# Shaping a minibinder for a gamma-butyrobetaine hydroxylase-like domain

Let's begin with a glutamate. It sits on a strand of our target, the gamma-butyrobetaine hydroxylase-like N-terminal domain-containing protein from Myxococcota, and tyrosine and lysine side chains of our 63-residue starting binder gather around its negative charge. Every structure and binding effect here is computed, and none is measured.

Here is the target: MAQDPRTTPTQVKAPHGARVMEIHWADGHRGVLPHEILRGYCPCAHCQGHGGTINFVPGGNEDIREIEQVGNYALQFTWGDRHDSGIYTFRYLRSLCQCDECKPQFQPPRSK

And the starting binder: SLHFLMLKGGYPVYFVPKNEEEDDDDEEYKKLWNQMSEEDKKEVEEFMKENNLKIIKIKKIPP

Co-folded model of the target and the binder:
């Protein structure tokens, strides 16, 4: 029953040619997710390994070709190099926010 | 290329800019559109107008 408005997205905006995705949350927060941050923190096992740590992994293609909702809990991105194995839960996406309020407090996510 | 998404009452609505050429002879999403509440439809239409978008797909999230 409990939908947490902090991790319930209402809109996603990723215009072609932009380098930043916006995501609006039901609590009124307007999230800012640079493509670099999204790609570098891709949670898939190929990008992060099978360990428990999450690290920024540079060098992946940062162009978004598609965004698809997965169930009622996540987004999947298809990147310009066709990498598509990351499943980003809404909670995980919230943790990546780089808006002016969030960026000073940002720490790499502790879990996927 | 998919640029925008709204989540409305278990109906993710997917958009592209109006000026994109997409061959959209499939009217399947219109059936799901008709199942959406009038409040949700109004919000989607305002979003489309503000961003110059058209709908390309609607899905229904199972309960």
């Amino acid at each position: 029953m409990a939908q947490d408005p902090r991790t319930t997205p209402t809109q996603v905006k990723a215009p072609h040619g932009a380098r930043v995705m916006e995501i609006h949350w039901a609590d009124g927060h307007r999230g800012v997710l640079p493509h670099e941050i999204l790609r570098g923190y891709c949670p898939c096992a190929h990008c992060q390994g099978h360990g428990g740590t999450i690290n920024f992994v540079p060098g992946g293609n940062e162009d978004i070709r598609e965004i698809e909702q997965v169930g009622n809990y996540a987004l999947q991105f298809t990147w310009g190099d066709r990498h598509d194995s990351g499943i980003y839960t809404f909670r995980y996406l919230r943790s990546l926010c780089q808006c002016d309020e969030c960026k000073p407090q940002f720490q790499p996510p502790r879990s996927k | 290329s998919l640029h925008f998404l709204m989540l409305k009452g278990g109906y993710p609505v997917y958009f592209v800019p109006k000026n994109e050429e997409e061959d959209d002879d499939d009217e399947e999403y219109k059936k799901l559109w008709n199942q959406m509440s009038e409040e949700d439809k109004k919000e989607v239409e305002e979003f489309m107008k503000e961003n110059n978008l058209k709908i390309i797909k609607i899905k229904k999230i199972p309960p």

That glutamate is target Glu68, met by binder Tyr14, Lys57 and Lys59. Nearby, the binder's first strand pairs with the target, backbone to backbone: His3, Leu5 and Leu7 bond to target Ala14, Val12 and Thr10, respectively. A script chooses replacements, always building on the current lead, the best design so far.

## Leu7 to Ile and Lys59 to Arg

Should these replacements be adopted, the target is predicted to be held about equally tightly. Ile7 keeps leucine's backbone bond and its contacts with target Pro9 and Gln69, but loses Phe90. On the third strand, Arg59 preserves the salt bridge to target Glu68. Similar chemistry seems to do similar work, and we keep the starting design.

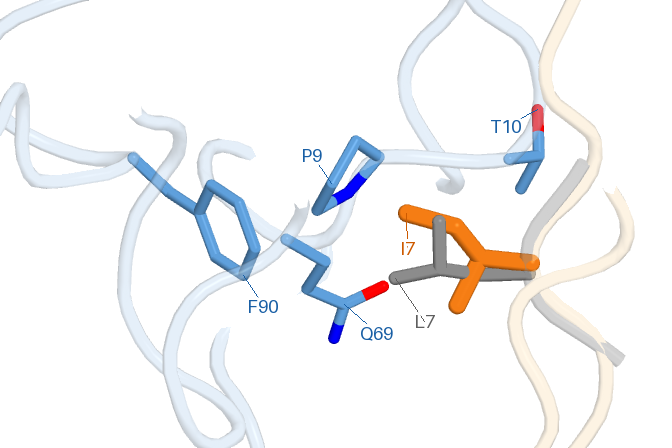
Leu7 to Ile, with the old side chain gray, the new one orange, and target Pro9, Thr10, Gln69 and Phe90 blue. These views use one predicted model apiece and draw its polar contacts as dashes; the text follows the consensus of the predictions, so the two can differ.

## Leu2 to Phe, His3 to Thr, Leu7 to Asn and Tyr14 to Thr

Bottom line on this set: far poorer predicted binding. No reliable pose emerges, so we have only the old contacts to go on. His3 lies against target Pro15 and His16, Leu7 against Pro9 and Phe90, and Tyr14 against Glu68, while Leu2 is peripheral. Small polar replacements may cover those surfaces badly, but we can't single one out.

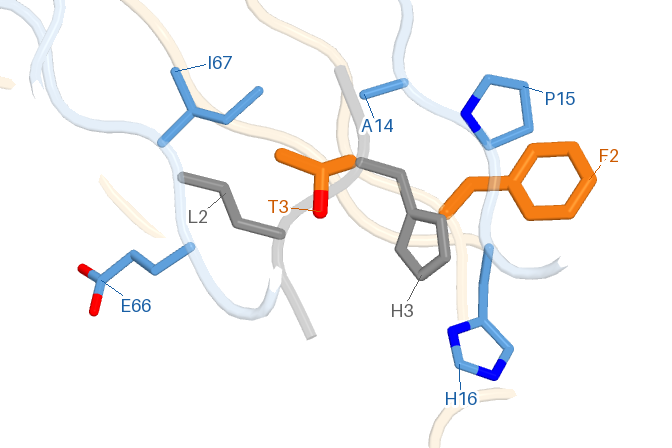
His3 to Thr and Leu2 to Phe, with target Ala14, Pro15, His16, Glu66 and Ile67.

## Leu5 to Ile and Pro12 to His

Per the model, binding after this pair moves sharply downward from the current lead. His12, on the second strand, gains a hydrogen bond to target Gln69. But the binder shifts: Ile5 leaves target Val12 for Lys13, and both it and His3 lose their backbone pairing. That disruption probably outweighs the new bond.

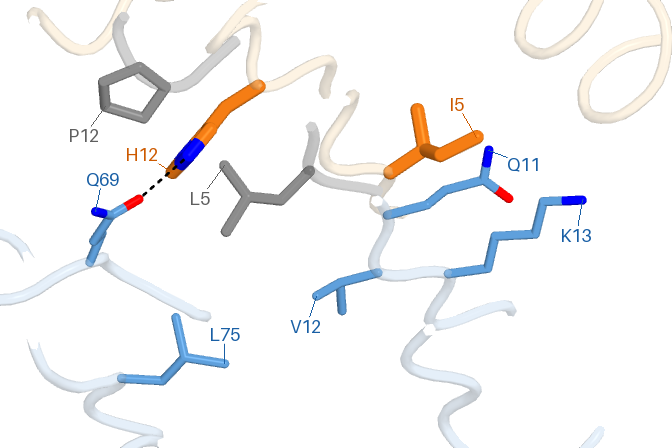
Leu5 to Ile and Pro12 to His, with target Val12, Lys13 and Gln69.

## Phe4 to Asn, Met6 to Gly, Phe47 to Ile and Lys57 to Gln

Once these are in the sequence, affinity is expected to be much lower, and the binder can't be placed with confidence. In the current lead, Phe4 covers target Lys13 and Pro15, and Phe47, on the second helix, covers target Gln11 and Lys13. Both rings go, as does a charge facing target Glu68. Met6 makes little contact, but a flexible glycine could loosen its strand.

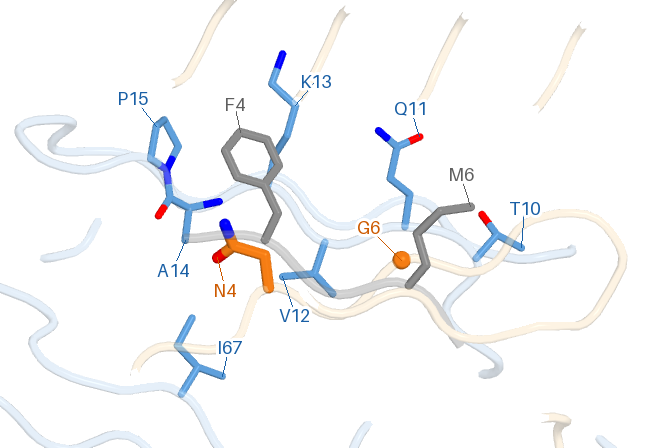
Phe4 to Asn and Met6 to Gly, with target Thr10 through Pro15.

## Met6 to Ala and Tyr14 to Ile

In simulations, this variant is predicted to bind far less favorably than the current lead, again without a trustworthy pose. Tyr14 hydrogen-bonds to target Glu68 and the backbone of Gln69, which an isoleucine side chain cannot do. That is a tempting explanation, though shortening Met6 may also matter.

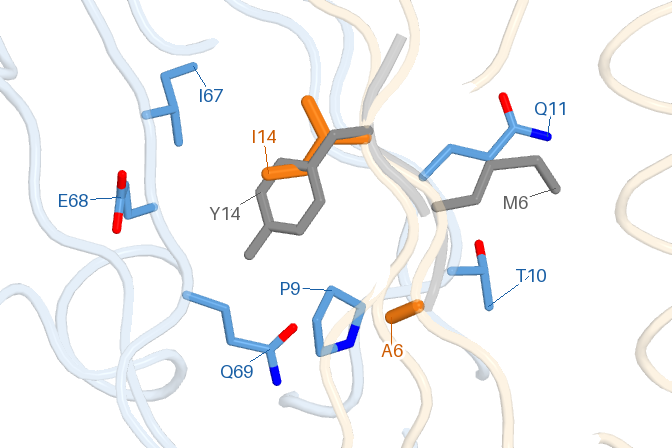
Tyr14 to Ile and Met6 to Ala, with target Thr10, Gln11, Glu68 and Gln69.

## Leu2 to Gln and Pro12 to Ala

Assuming the binder acquires this pair, the complex is predicted to be more stable. The local contacts don't explain why: Gln2 only grazes target Arg65 through Glu68, and Ala12 touches target Gln69 less than proline does. Farther away, binder Pro62 takes over from Ile61 against target Gly71, Pro63 gains a backbone bond to target Asn72, and Leu7 lets go of target Phe90. Perhaps removing a proline relaxes the second strand. This design becomes the current lead.

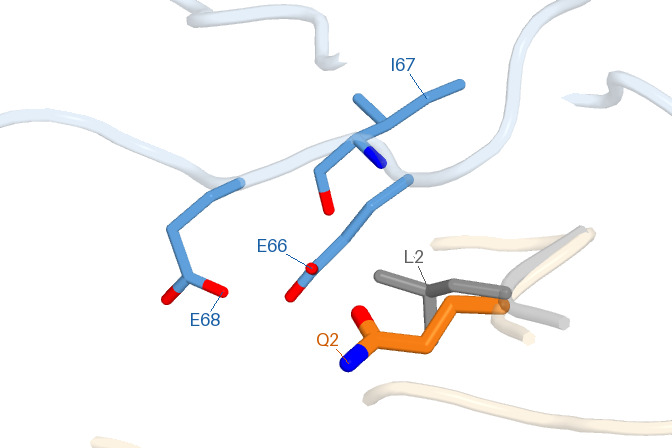
Leu2 to Gln, with target Glu66, Ile67 and Glu68.

## His3 to Asn and Met6 to Arg

Should these be adopted, the modelled hold on the target will be much weaker. Asn3 still reaches the backbone of target Ala14, but loses histidine's strand pairing and its contact with Pro15 and His16. Arg6 moves from target Gln11 to Pro9 and Thr10, and Leu5 loses its bond to target Val12. The first strand seems to be pulled out of alignment.

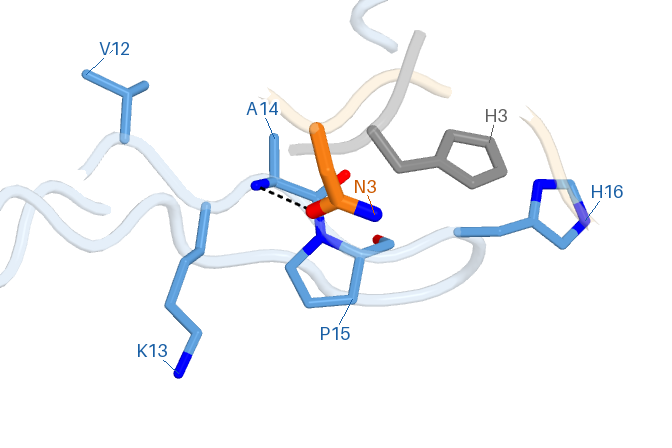
His3 to Asn, with target Val12 through His16.

## Ser1 to Val, Gln2 to Val, Leu7 to Tyr and Pro62 to Ala

Bottom line here: predicted binding is essentially unaffected. Tyr7 keeps leucine's contacts and adds a hydrogen bond to target Gln69. Val2 and Ala62 make backbone bonds to target Glu66 and Asn72, Val1 stays marginal, and Met6 loses target Gln11. Notice that new hydrogen bonds need not pay off, possibly because they displace bonds to water. The current lead stays.

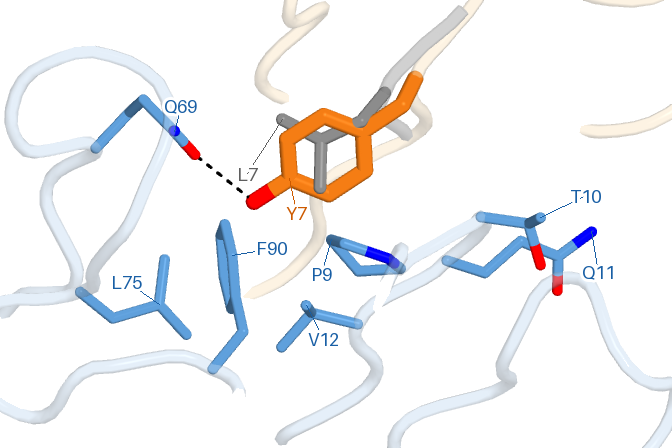
Leu7 to Tyr, with target Pro9, Thr10, Gln69 and Phe90.

## Gln2 to Arg, Phe4 to Leu, Leu5 to Met and Tyr14 to Ile

Per the model, binding after these replacements moves steeply downward, leaving no dependable structure to inspect. Tyr14 again loses its hydrogen-bonding side chain, a plausible cost. But the residues lying on target Val12, Lys13 and Pro15 change too, as does the lightly engaged Gln2, so the cause remains open.

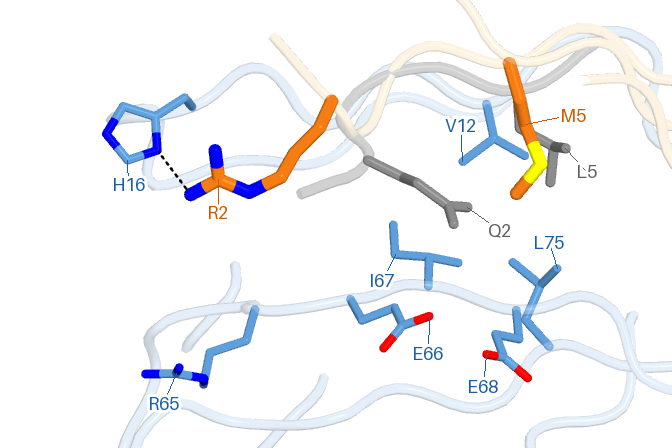
Gln2 to Arg and Leu5 to Met, with target Val12, His16 and Arg65 through Glu68.

## His3 to Tyr and Phe47 to Tyr

Once both tyrosines are in the sequence, computed affinity is lower. Tyr3 keeps the backbone bond to target Ala14, but swings from Pro15 and His16 toward Arg65, Glu66 and Ile67. Tyr47 still rests on target Gln11 and Lys13. The cost could come from uncovering the target's His16 loop or from accommodating the hydroxyl on Tyr47.

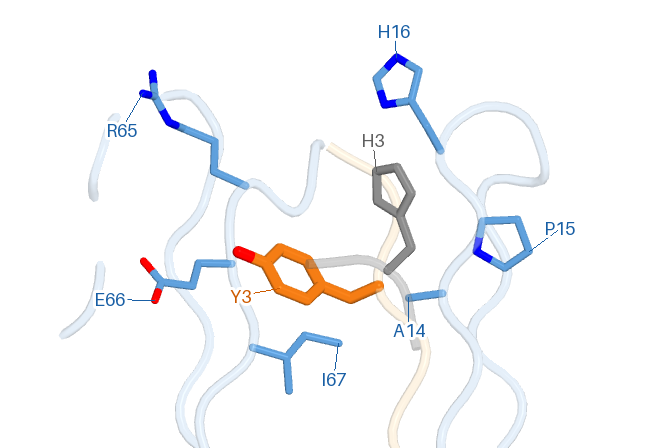
His3 to Tyr, with target Ala14 through His16 and Arg65 through Ile67.

## His3 to Ile and Pro17 to Lys

In simulations, this variant is expected to bind about as favorably as the current lead, which we keep. Ile3 holds the bond to target Ala14 and trades Pro15 and His16 for Ile64, Glu66 and Ile67, apparently a fair exchange for a hydrophobic side chain. Binder position 17 makes no lasting contact either way.

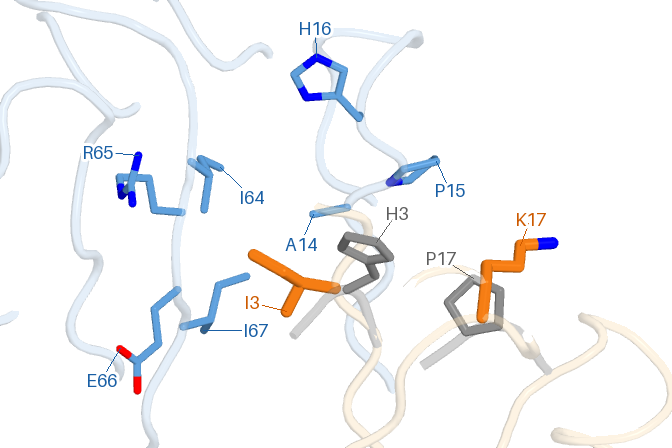
His3 to Ile and Pro17 to Lys, with target Ala14 through His16 and Ile64 through Ile67.

## Leu5 to Met and Leu7 to Thr

Assuming the binder acquires these, the modelled complex will be much less stable. Met5 slips from target Val12 to Gln11, Thr7 disengages, and the backbone pairing at binder positions 3, 5 and 7 is lost. Gln2 picks up target Ala14, but that appears too little to compensate.

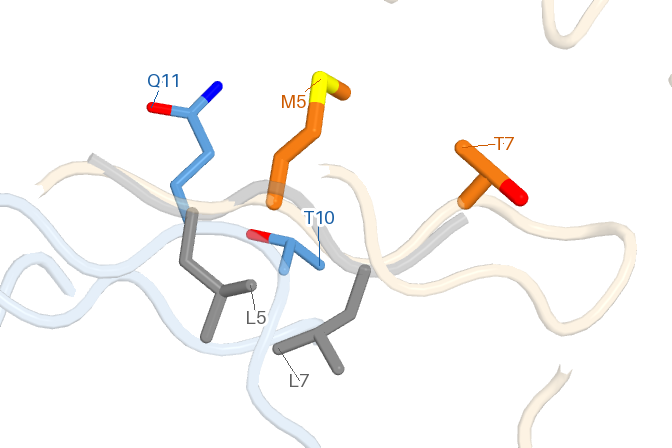
Leu5 to Met and Leu7 to Thr, with the old binder laid onto the new pose beside target Thr10 and Gln11.

## Gln2 to Asp and Phe4 to Ile

Should this pair be adopted, the target is expected to be held more tightly. Where Gln2 is barely engaged, Asp2 sits against target Pro15 and bonds to the backbone of His16. Ile4 gives up phenylalanine's packing and only brushes target Val12 and Lys13. Meanwhile, Ser1 bonds to target His16, and His3 to target Ile64. Firmer anchoring of the binder's tip may be the gain, and both replacements enter the current lead.

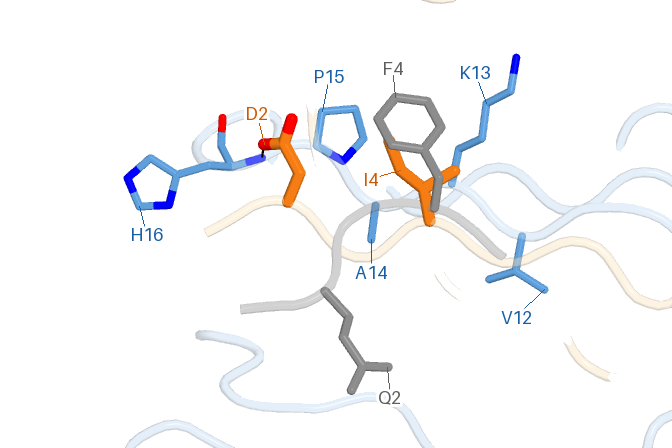
Gln2 to Asp and Phe4 to Ile, with the old binder laid onto the new pose beside target Val12 through His16.

## Ser1 to Pro, Asp2 to Gln, His3 to Tyr and Val16 to Thr

Bottom line on this set: improved predicted binding. The pose shifts, and the strand pairing slides by one residue, so that Gln2, Ile4 and Met6 now bond to target Ala14, Val12 and Thr10. Gln2 also hydrogen-bonds to both the backbone and side chain of target His16. Pro1 leaves that histidine to pair with target Ile67, and Tyr3 moves from the target's Ile64 to Ile67 stretch onto Lys13 and Pro15. Binder Thr16, like the valine before it, has no steady partner.

We have seen Tyr3 in a design that fares worse. Here it covers the surface Phe4 covers in the starting design, so its value probably depends on the alignment. All these replacements go into the current lead.

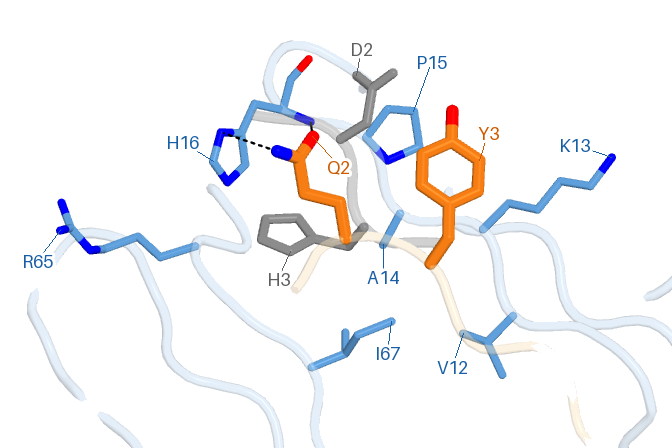
His3 to Tyr and Asp2 to Gln, with target Val12 through His16, Arg65 and Ile67.

## Gln2 to Ser, Met6 to Leu, Phe47 to Gly and Pro62 to Tyr

Per the model, binding after this set moves far downward. The short Ser2 keeps its pairing with target Ala14 but loses Pro15 and His16. Gly47 leaves target Gln11 and Lys13, and may weaken its own helix. Leu6 loses target Val12, Tyr62 finds no partner, and Pro1 loses its bond to target Ile67. The interface thins in several places, any of which could matter.

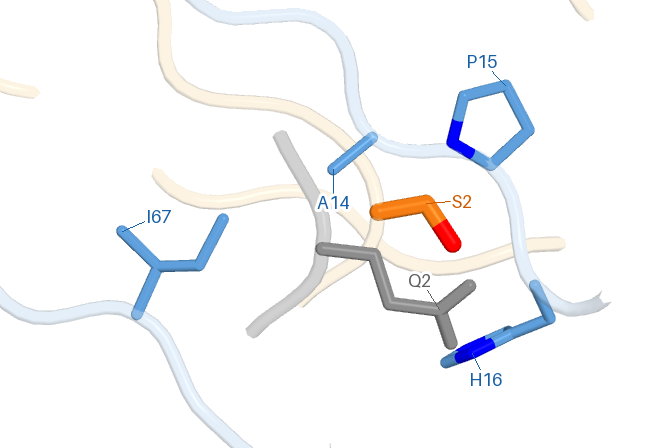
Gln2 to Ser, with target Ala14, Pro15, His16 and Ile67.

## Pro1 to Asp, Gln2 to Arg, Phe47 to Val and Lys57 to Arg

Once these are in the sequence, predicted affinity is much lower. Arg2 turns from target His16 to form a salt bridge with Glu66, while Asp1 abandons target Ile67 for Pro15 and His16. Arg57 keeps the bridge to target Glu68, but Val47 scarcely reaches target Gln11. The added charge pair seemingly cannot offset the rearranged tip and the missing ring.

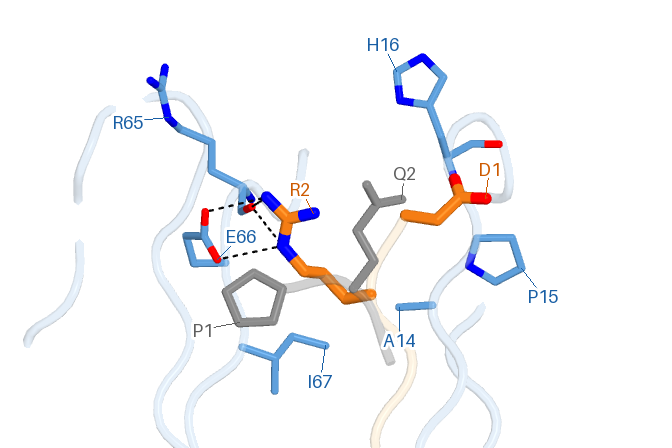
Gln2 to Arg and Pro1 to Asp, with target Ala14 through His16 and Arg65 through Ile67.

## Gln2 to Ile and Ile61 to Tyr

In simulations, this variant is predicted to bind less favorably than the current lead. Ile2 keeps the backbone pairing and still lies against target Pro15 and His16, but cannot make glutamine's side-chain hydrogen bonds. On the third strand, Tyr61 gains a bond to the backbone of target Gln69 and trades Asn72 for Gly71. Pro63 also loses target Asn72, and Ile4 loses target Glu68, so either replacement could be responsible.

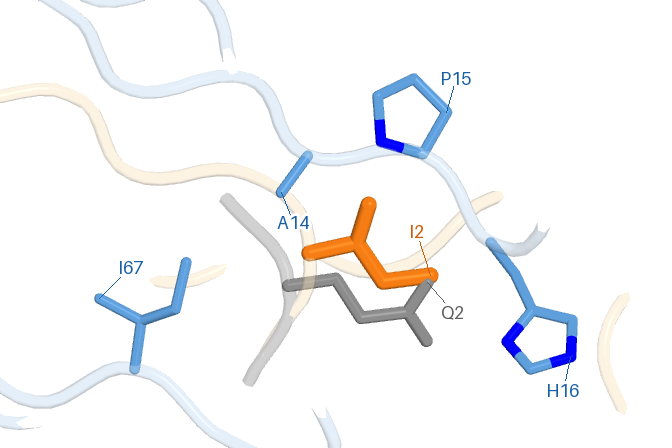
Gln2 to Ile, with target Ala14, Pro15, His16 and Ile67.

## What this target wants from a binder

Our best design overall carries Ser1 to Pro, Leu2 to Gln, His3 to Tyr, Phe4 to Ile, Pro12 to Ala and Val16 to Thr. It is predicted to bind far better than the start, with a confidently modelled interface.

Here is its sequence: PQYILMLKGGYAVYFTPKNEEEDDDDEEYKKLWNQMSEEDKKEVEEFMKENNLKIIKIKKIPP

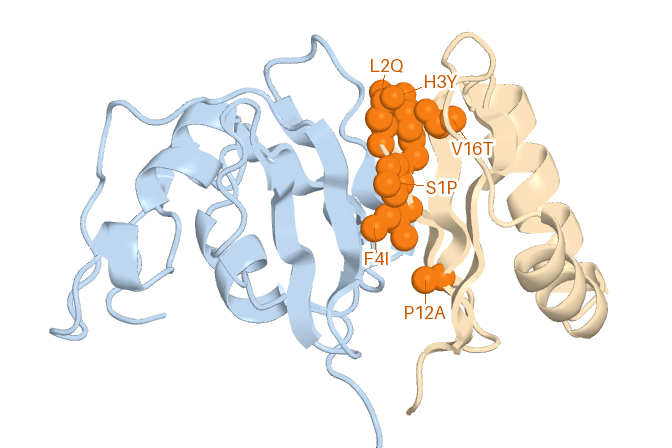
The whole final complex, with the target pale blue, the binder pale orange, and side chains that differ from the start as orange spheres.

The predictions favor, above all, a binder strand paired continuously with target Ala14, Val12 and Thr10, here through positions 2, 4 and 6. In that alignment, they favor a long, neutral hydrogen-bonding side chain at position 2 for target His16, and an aromatic ring at 3 over target Lys13 and Pro15. Hydrophobic residues at 4 and 6 meet target Ile67 and Pro9, while Pro1 ties the tip to the backbone of target Ile67.

Around that strand, the favored designs keep Phe47 over target Gln11 and Lys13, and Tyr14 with positive charges at 57 and 59 around target Glu68. Ile61 and Pro63 extend the interface to target Asn72.

The predictions argue against small residues at 47, losing the tyrosine at 14, and buying a side-chain contact at the price of strand pairing. Because every replacement arrives with others, each of these preferences remains an inference.